The target is a DUF222 domain-containing protein from Mycobacterium sp. 852002-51961_SCH5331710.

Target sequence: MKALDALDAALDELVGLSVEGLGSRDLVEVLFRCERVGRRLPVVDHAVIARLVAEVEPKAVGACSWPEAIATALQVSRKEARRRIASAAVLGPRRALTGEALAPVLEATAAAQARGLLGGEQVGIIERFFDQLPAQVNYEAR

Starting minibinder sequence: MKSAKEILDEIAEDLEEDLEFNENQIKKLKEINDDDDFDEFLKEKFEEHEEQHKILKKYLKEVKELKKKF

Structure prediction before any mutation:
């Protein structure tokens, strides 16, 4: 919770930022740095959703399913909720039945996303590729 | 309904477009970096494009190999 409070304070300053005195190079830098923040935020989403789906029953939050729970809580469509759940399944942290921590299924992609190296469109293409892989073909992102 | 092959073709086209953009940016930024006219921000952008290129190229190769099975 302390990390989210710090993020809120930083965002308050960014939202109030006057760009009027910035030169063109600084304007572009602000754009790129804000874009990287947006690229990195889904990492938190993946971790939270992966844990909720694995450890919490939807009934505990008054829902029939996790797509419904997430759609209601975040005010997104059920389609978007399902997309986020699918993303968390391949990009989020995992645990073995023994409790051992496992790397994400798409480990290289998840690491790049955490560094802000891949935008949502690029991650979407990769996720779509893995959606087309039925259980008989198992790719590992080594 | 699209077939698996048609979907893989679309994915390959999307990756190829992103890779072409990446390659053009790498070339442009390499010319700038060699001149020492630009700051650490442009160097960071060059490195970002190179790392993106490696990742996307890996997946394009995997898409193309899977297409051969259909």
């Amino acid at each position: 919770m302390k990390a989210l409070d710090a993020l809120d304070a930083a965002l308050d300053e960014l939202v109030g930022l006057s760009v009027e005195g910035l030169g063109s190079r600084d304007l572009v830098e602000v754009l790129f740095r804000c874009e990287r923040v947006g690229r990195r935020l889904p990492v938190v989403d993946h971790a939270v959703i992966a844990r909720l789906v694995a450890e919490v029953e939807p009934k505990a939050v008054g829902a029939c399913s996790w797509p419904e729970a997430i759609a209601t809580a975040l005010q997104v469509s059920r389609k978007e909720a399902r997309r986020r759940i699918a993303s968390a399944a391949v990009l989020g942290p995992r645990r073995a039945l023994t409790g051992e921590a496992l790397a994400p299924v798409l480990e290289a992609t998840a690491a790049a996303q955490a560094r802000g190296l891949l935008g949502g469109e690029q991650v979407g293409i990769i996720e779509r590729f893995f959606d087309q892989l039925p259980a008989q073909v198992n790719y590992e992102a080594r | 309904m699209k077939s698996a092959k048609e979907i893989l073709d679309e994915i390959a086209e999307d990756l190829e477009e992103d890779l072409e953009f990446n390659e053009n940016q790498i070339k442009k930024l390499k010319e700038i970096n060699d001149d020492d006219d630009f700051d650490e921000f442009l160097k960071e952008k060059f490195e970002e494009h190179e790392e993106q290129h490696k990742i996307l190229k890996k997946y394009l190769k995997e898409v193309k190999e899977l297409k051969k099975k259909f």

All structures here are predicted, and every verdict on binding is computed from them rather than measured.

## Variant 1: position 41

The edit is F to W at position 41, in the binder's second helix, where F41 rests against the target's V28, E29 and F32. The variant is a poorer predicted binder than the starting design. The model cannot place it on the target with confidence, so its contacts are unknown. Tryptophan's double ring may be too bulky for this spot.

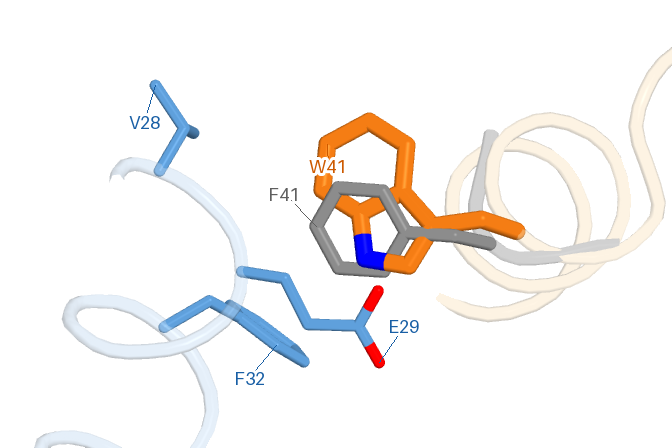
F to W at position 41 beside target V28, E29 and F32, with the old side chain gray, the new one orange and target residues blue. Dashes in these pictures mark polar contacts in a single prediction; the discussion ignores those that don't recur across predictions.

## Variant 2: position 11

In the binder's first helix, I11 lies against target R128 and F129. With I to L at position 11, predicted binding is weaker than for the starting design. Again no reliable pose emerges. The two side chains are equally large and both hydrophobic, so the fit may depend on where they branch.

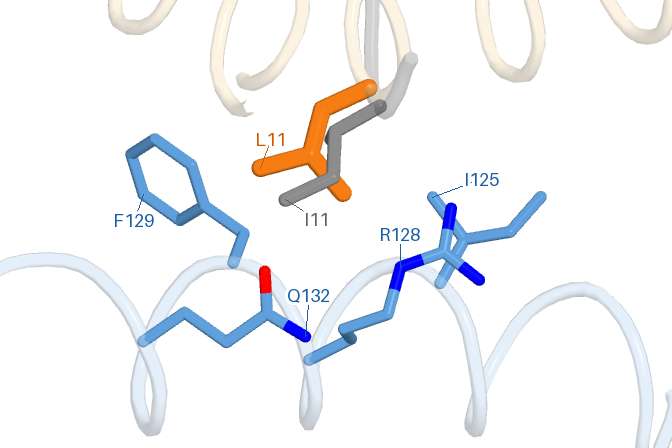
I to L at position 11, with target I125, R128, F129 and Q132.

## Variant 3: position 66

Near the end of the binder's second helix, L66 touches target F129 and L133. The edit, L to Y at position 66, makes the design far more likely to bind, by the model, and this variant becomes the best design so far.

Y66 keeps both contacts, reaches target P134 and forms a hydrogen bond to the backbone of target Q132, although binder Q52 no longer packs against target L117. Tyrosine probably suits this site because its ring covers hydrophobic surface while its hydroxyl finds a polar partner. The variants that follow carry Y66.

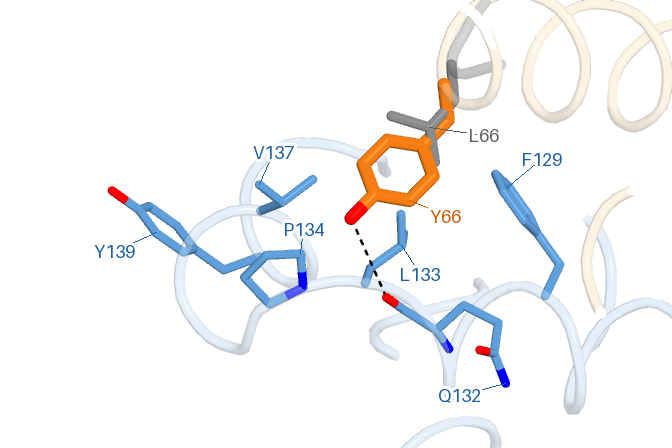
L to Y at position 66, with target F129, Q132, L133, P134, V137 and Y139.

## Variant 4: position 52

Midway along the binder's second helix, Q52 forms a hydrogen bond to the backbone of target L117. Changing Q to E at position 52 gives a poorer predicted binder than the best design so far.

E52 lies against target L118 without that bond, and the salt bridge from binder E48 to target R39 also disappears. Glutamate has glutamine's shape but lacks its hydrogen-donating amide, and the swap seems to unsettle neighboring contacts as well.

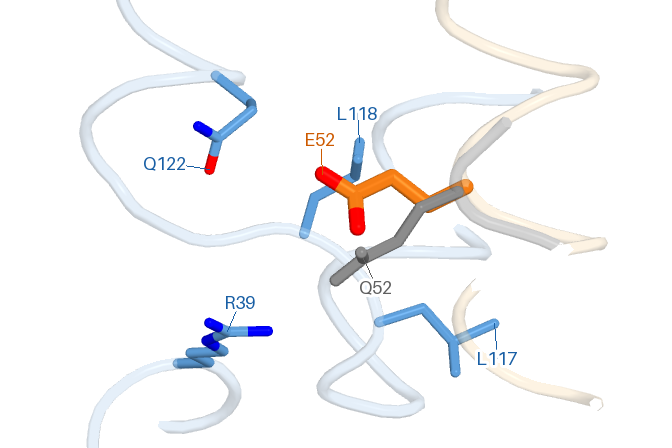
Q to E at position 52, with target R39, L117, L118 and Q122.

## Variant 5: position 15

The edit is L to H at position 15, where the binder's first helix meets target I125. Predicted binding is much weaker than for the best design so far. H15 still touches I125, but binder K45 loses contact with target F32. A polar ring is probably a poor substitute for leucine against a purely hydrocarbon partner.

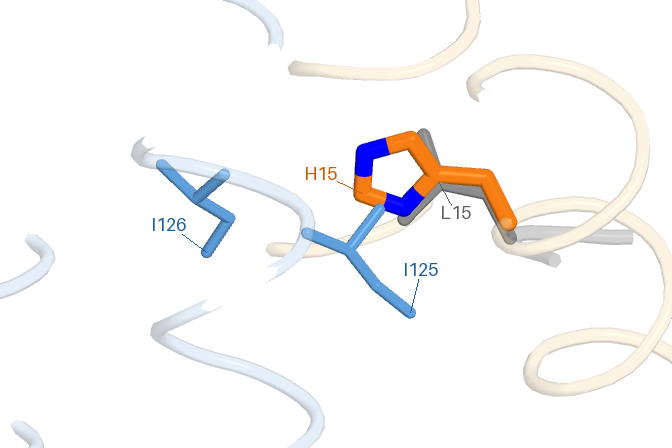
L to H at position 15, with target I125 and I126.

## Variant 6: position 63

V63, in the binder's second helix, sits against target F129. With V to M at position 63, the model finds the design far less likely to bind. M63 also touches F129, but binder Y66 loses its own contact with that ring, and binder E44 leaves target F32. The longer side chain may crowd a space that several binder residues share.

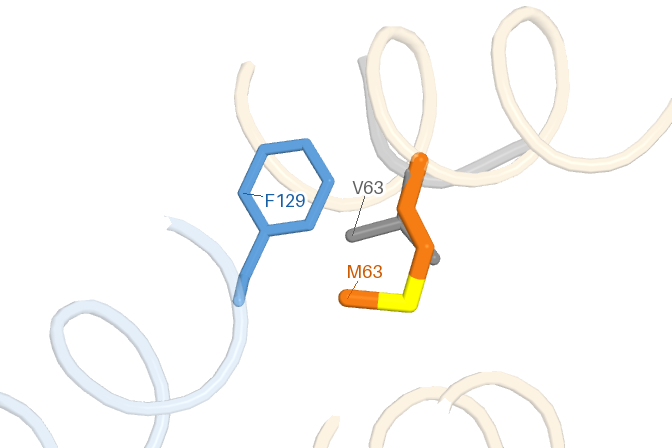
V to M at position 63, with target F129.

## Variant 7: position 18

Binder D18, in the first helix, only grazes target Q122 and I125. The edit D to I at position 18 leaves predicted binding about the same, and it is not kept.

I18 is just as distant from those residues. Binder Q52 and L56 gain contacts with target L117 and I126, respectively, to no evident benefit. This position probably lies too far out for its chemistry to matter much.

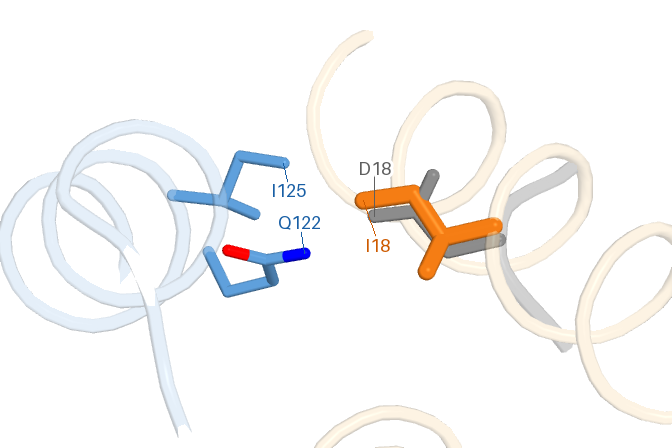
D to I at position 18, with target Q122 and I125.

## Variant 8: position 62

The edit is E to G at position 62, removing a second-helix side chain that lies against target F129. The result is a poorer predicted binder.

New contacts do appear: the G62 backbone hydrogen-bonds to target Y139, binder Y59 meets target F129 and Y139, and binder Y66 packs against target Q132. Meanwhile, binder L56 leaves target Q122. The gains may not make up for the missing side chain and for glycine's tendency to destabilize a helix.

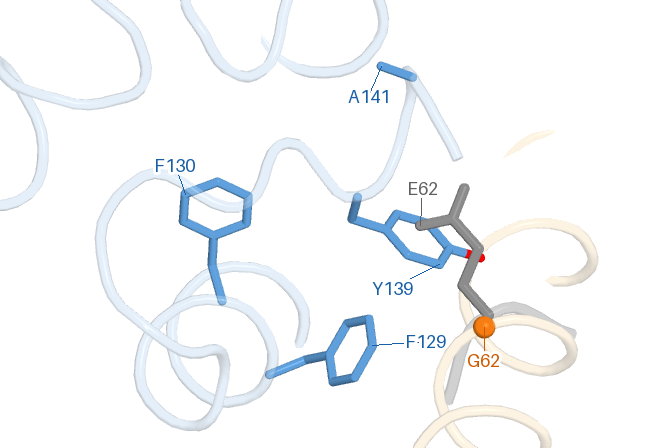
E to G at position 62, with target F129, F130, Y139 and A141.

## Variant 9: position 48

In the binder's second helix, E48 touches target F32 and forms a salt bridge with target R39. Reversing its charge, E to K at position 48, makes predicted binding far weaker.

K48 loses both interactions and lies against target L117 and R36, bringing its positive charge close to that arginine. Repulsion in this arginine-rich region is a likely cause, perhaps compounded by the lost contact with F32.

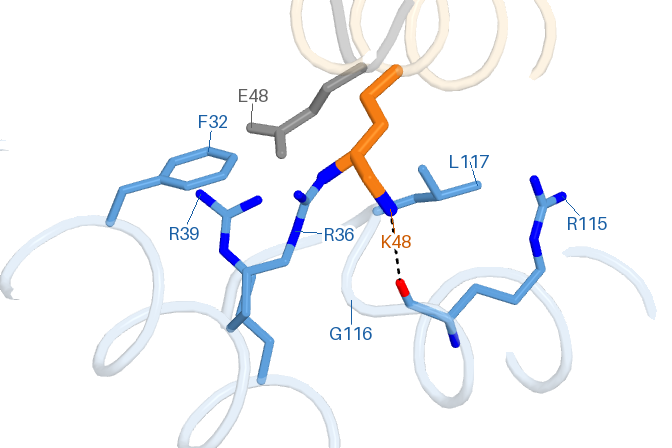
E to K at position 48, with target F32, R36, R39, R115, G116 and L117.

## Variant 10: position 45

K45, about a turn earlier in the same binder helix, rests on target F32. After the edit K to N at position 45, the design is less likely to bind, by the model. N45 scarcely reaches the ring. Lysine's long hydrocarbon stem probably provides packing that the short, polar asparagine cannot.

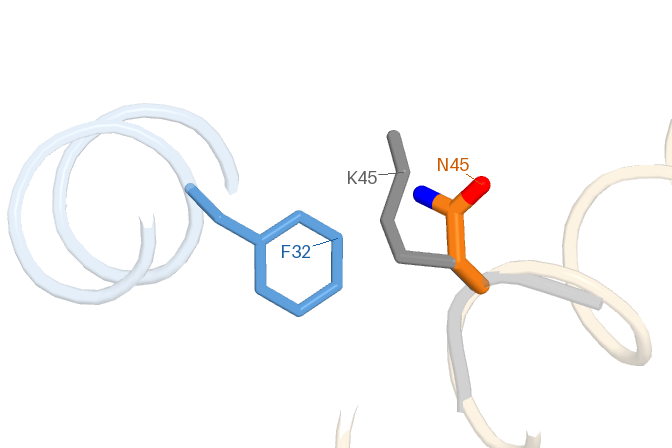
K to N at position 45, with target F32.

## Variant 11: position 66

Binder Y66 touches target F129, L133 and P134 and hydrogen-bonds to the backbone of target Q132. The edit Y to F at position 66 removes only the hydroxyl. Predicted binding is weaker than for the best design so far.

F66 contacts all of these residues but makes no hydrogen bond. The comparison suggests that tyrosine's hydroxyl contributes something beyond the packing of its ring.

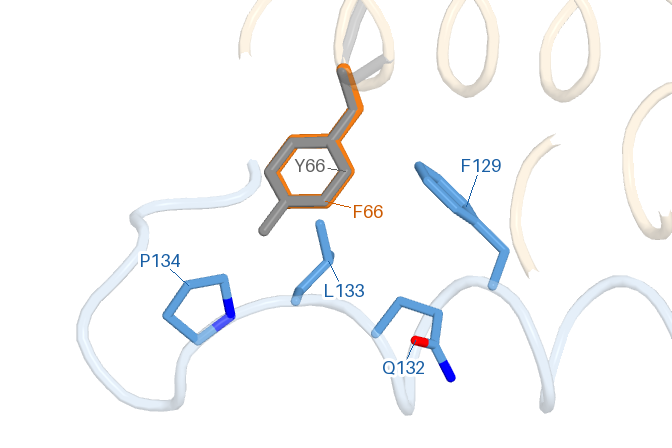
Y to F at position 66, with target F129, Q132, L133 and P134.

## Variant 12: position 39

The edit is D to K at position 39, in a binder loop. D39 pairs with target R25 in the starting design but has no consistent partner in the best design so far. This variant is a poorer predicted binder.

K39 has no consistent partner either, and binder D35 now forms a salt bridge with R25. The contacts do not explain the decline, though added positive charge near an arginine could play a part.

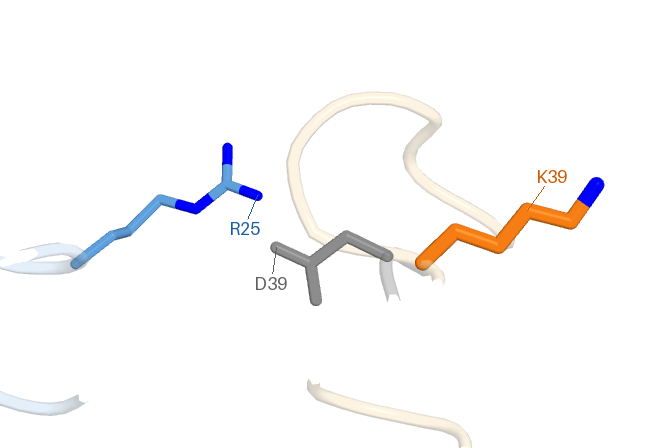
D to K at position 39, with target R25.

## Variant 13: position 59

Y59, in the binder's second helix, lies against target I126 and hydrogen-bonds to target T109. With Y to N at position 59, the model rates binding as much less likely.

N59 still touches I126, but the bond to T109 is gone, as is the contact of binder E44 with target F32. Asparagine is probably too short to cover the hydrophobic surface and reach the polar partner as tyrosine does.

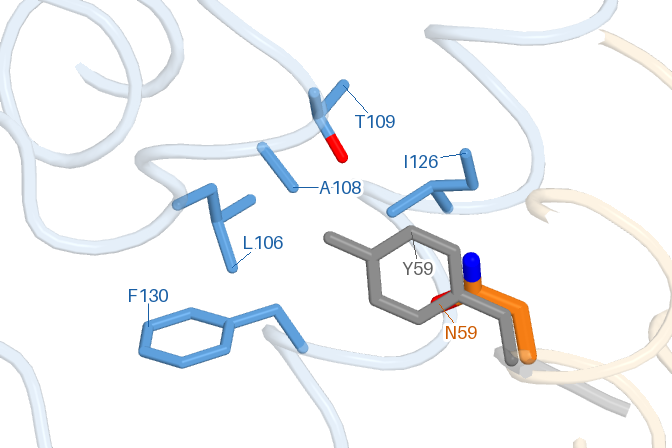
Y to N at position 59, with target L106, A108, T109, I126 and F130.

## Variant 14: position 7

Early in the binder's first helix, I7 touches target Q132. Shortening it, I to V at position 7, makes little difference to predicted binding, and the best design so far stands. V7 keeps the contact, so isoleucine's extra carbon appears dispensable.

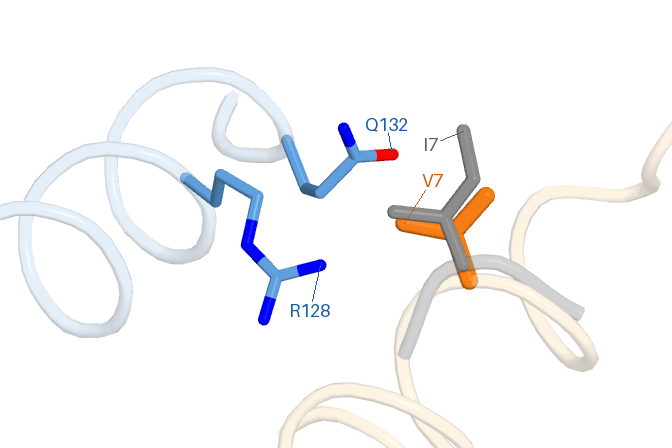
I to V at position 7, with target R128 and Q132.

## Variant 15: position 10

The edit is E to Q at position 10, in the binder's first helix. E10 forms a salt bridge with target R128 in the starting design but makes no lasting contact in the best design so far. The variant is about as likely to bind, by the model, and is not carried forward. Q10 just brushes R128, and a pairing that comes and goes probably contributes little.

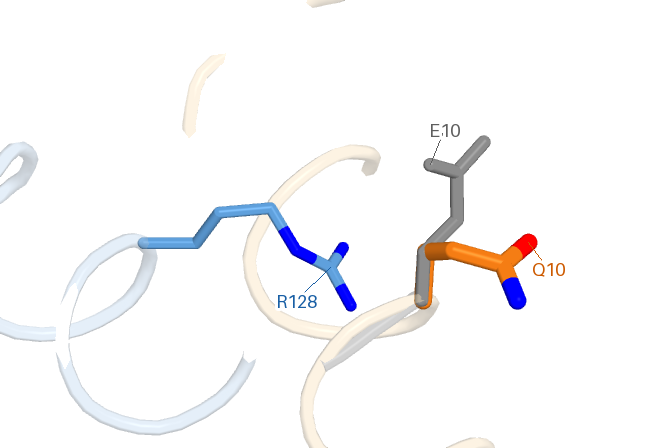
E to Q at position 10, with target R128.

## Variant 16: position 52

Binder Q52 hydrogen-bonds to the backbone of target L117, and the edit is Q to T at position 52. Predicted binding weakens.

T52 preserves that bond, yet binder E44 loses contact with target F32 and binder E48 loses its salt bridge with target R39. That bridge also breaks with glutamate here. The backbone bond alone is apparently not enough, and glutamine's length and neutral amide together may keep this stretch of helix well seated.

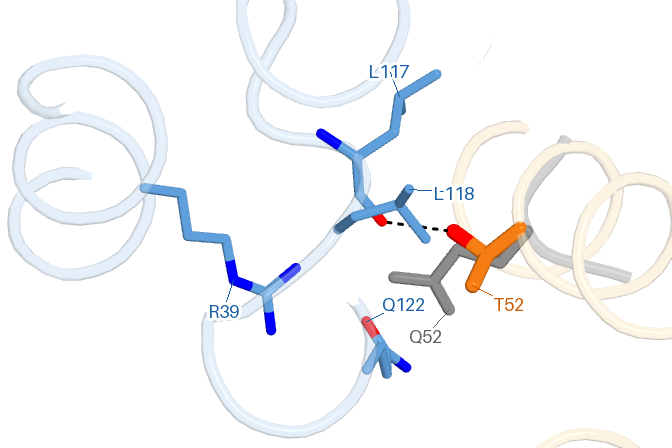
Q to T at position 52, with target R39, L117, L118 and Q122.

## Variant 17: position 48

The edit is E to H at position 48, where the binder's glutamate touches target F32 and pairs with target R39. This variant is a better predicted binder and replaces the best design so far.

H48 gives up the salt bridge but packs against both F32 and target L117. Its largely uncharged ring plausibly spans these hydrophobic residues without the repulsion that lysine meets. The salt bridge therefore seems replaceable when packing improves.

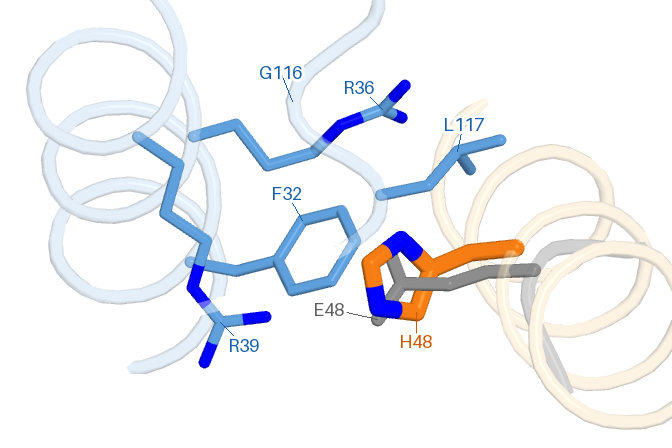
E to H at position 48, with target F32, R36, R39, G116 and L117.

## The final design

The best design overall carries L to Y at position 66 and E to H at position 48. It is a far better predicted binder than the starting design, and its interface is modelled with confidence.

Final sequence: MKSAKEILDEIAEDLEEDLEFNENQIKKLKEINDDDDFDEFLKEKFEHHEEQHKILKKYLKEVKEYKKKF

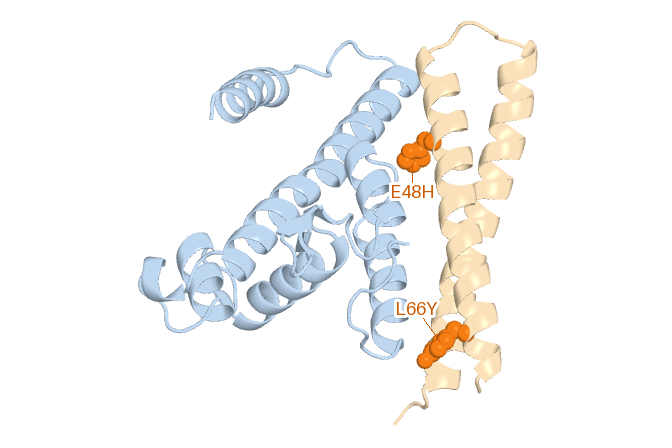
The final complex, with the target pale blue, the binder pale orange and the side chains that differ from the start as orange spheres.

## What this target wants

The predictions favor close hydrophobic packing in two regions. Along the target's I125, I126 and F129, they favor binder I11, L15 and a compact V63, with E62 preferred over glycine. Tyrosines at binder positions 59 and 66 combine packing with hydrogen bonds to target T109 and the Q132 backbone.

Around the target's F32 and L117, they favor phenylalanine at binder position 41, a long side chain such as lysine at 45, histidine at 48 and glutamine at 52. Binder E44 and E51 complement this region through salt bridges with target R36 and R115, though neither is tested by an edit.

Binder positions 7, 10 and 18 tolerate the changes tried. The predictions argue against lysine at 39 or 48 near the target's arginines, bulkier residues at 41 or 63, different branching at 11, a polar ring at 15, and shorter side chains at 45, 52, 59 or 62.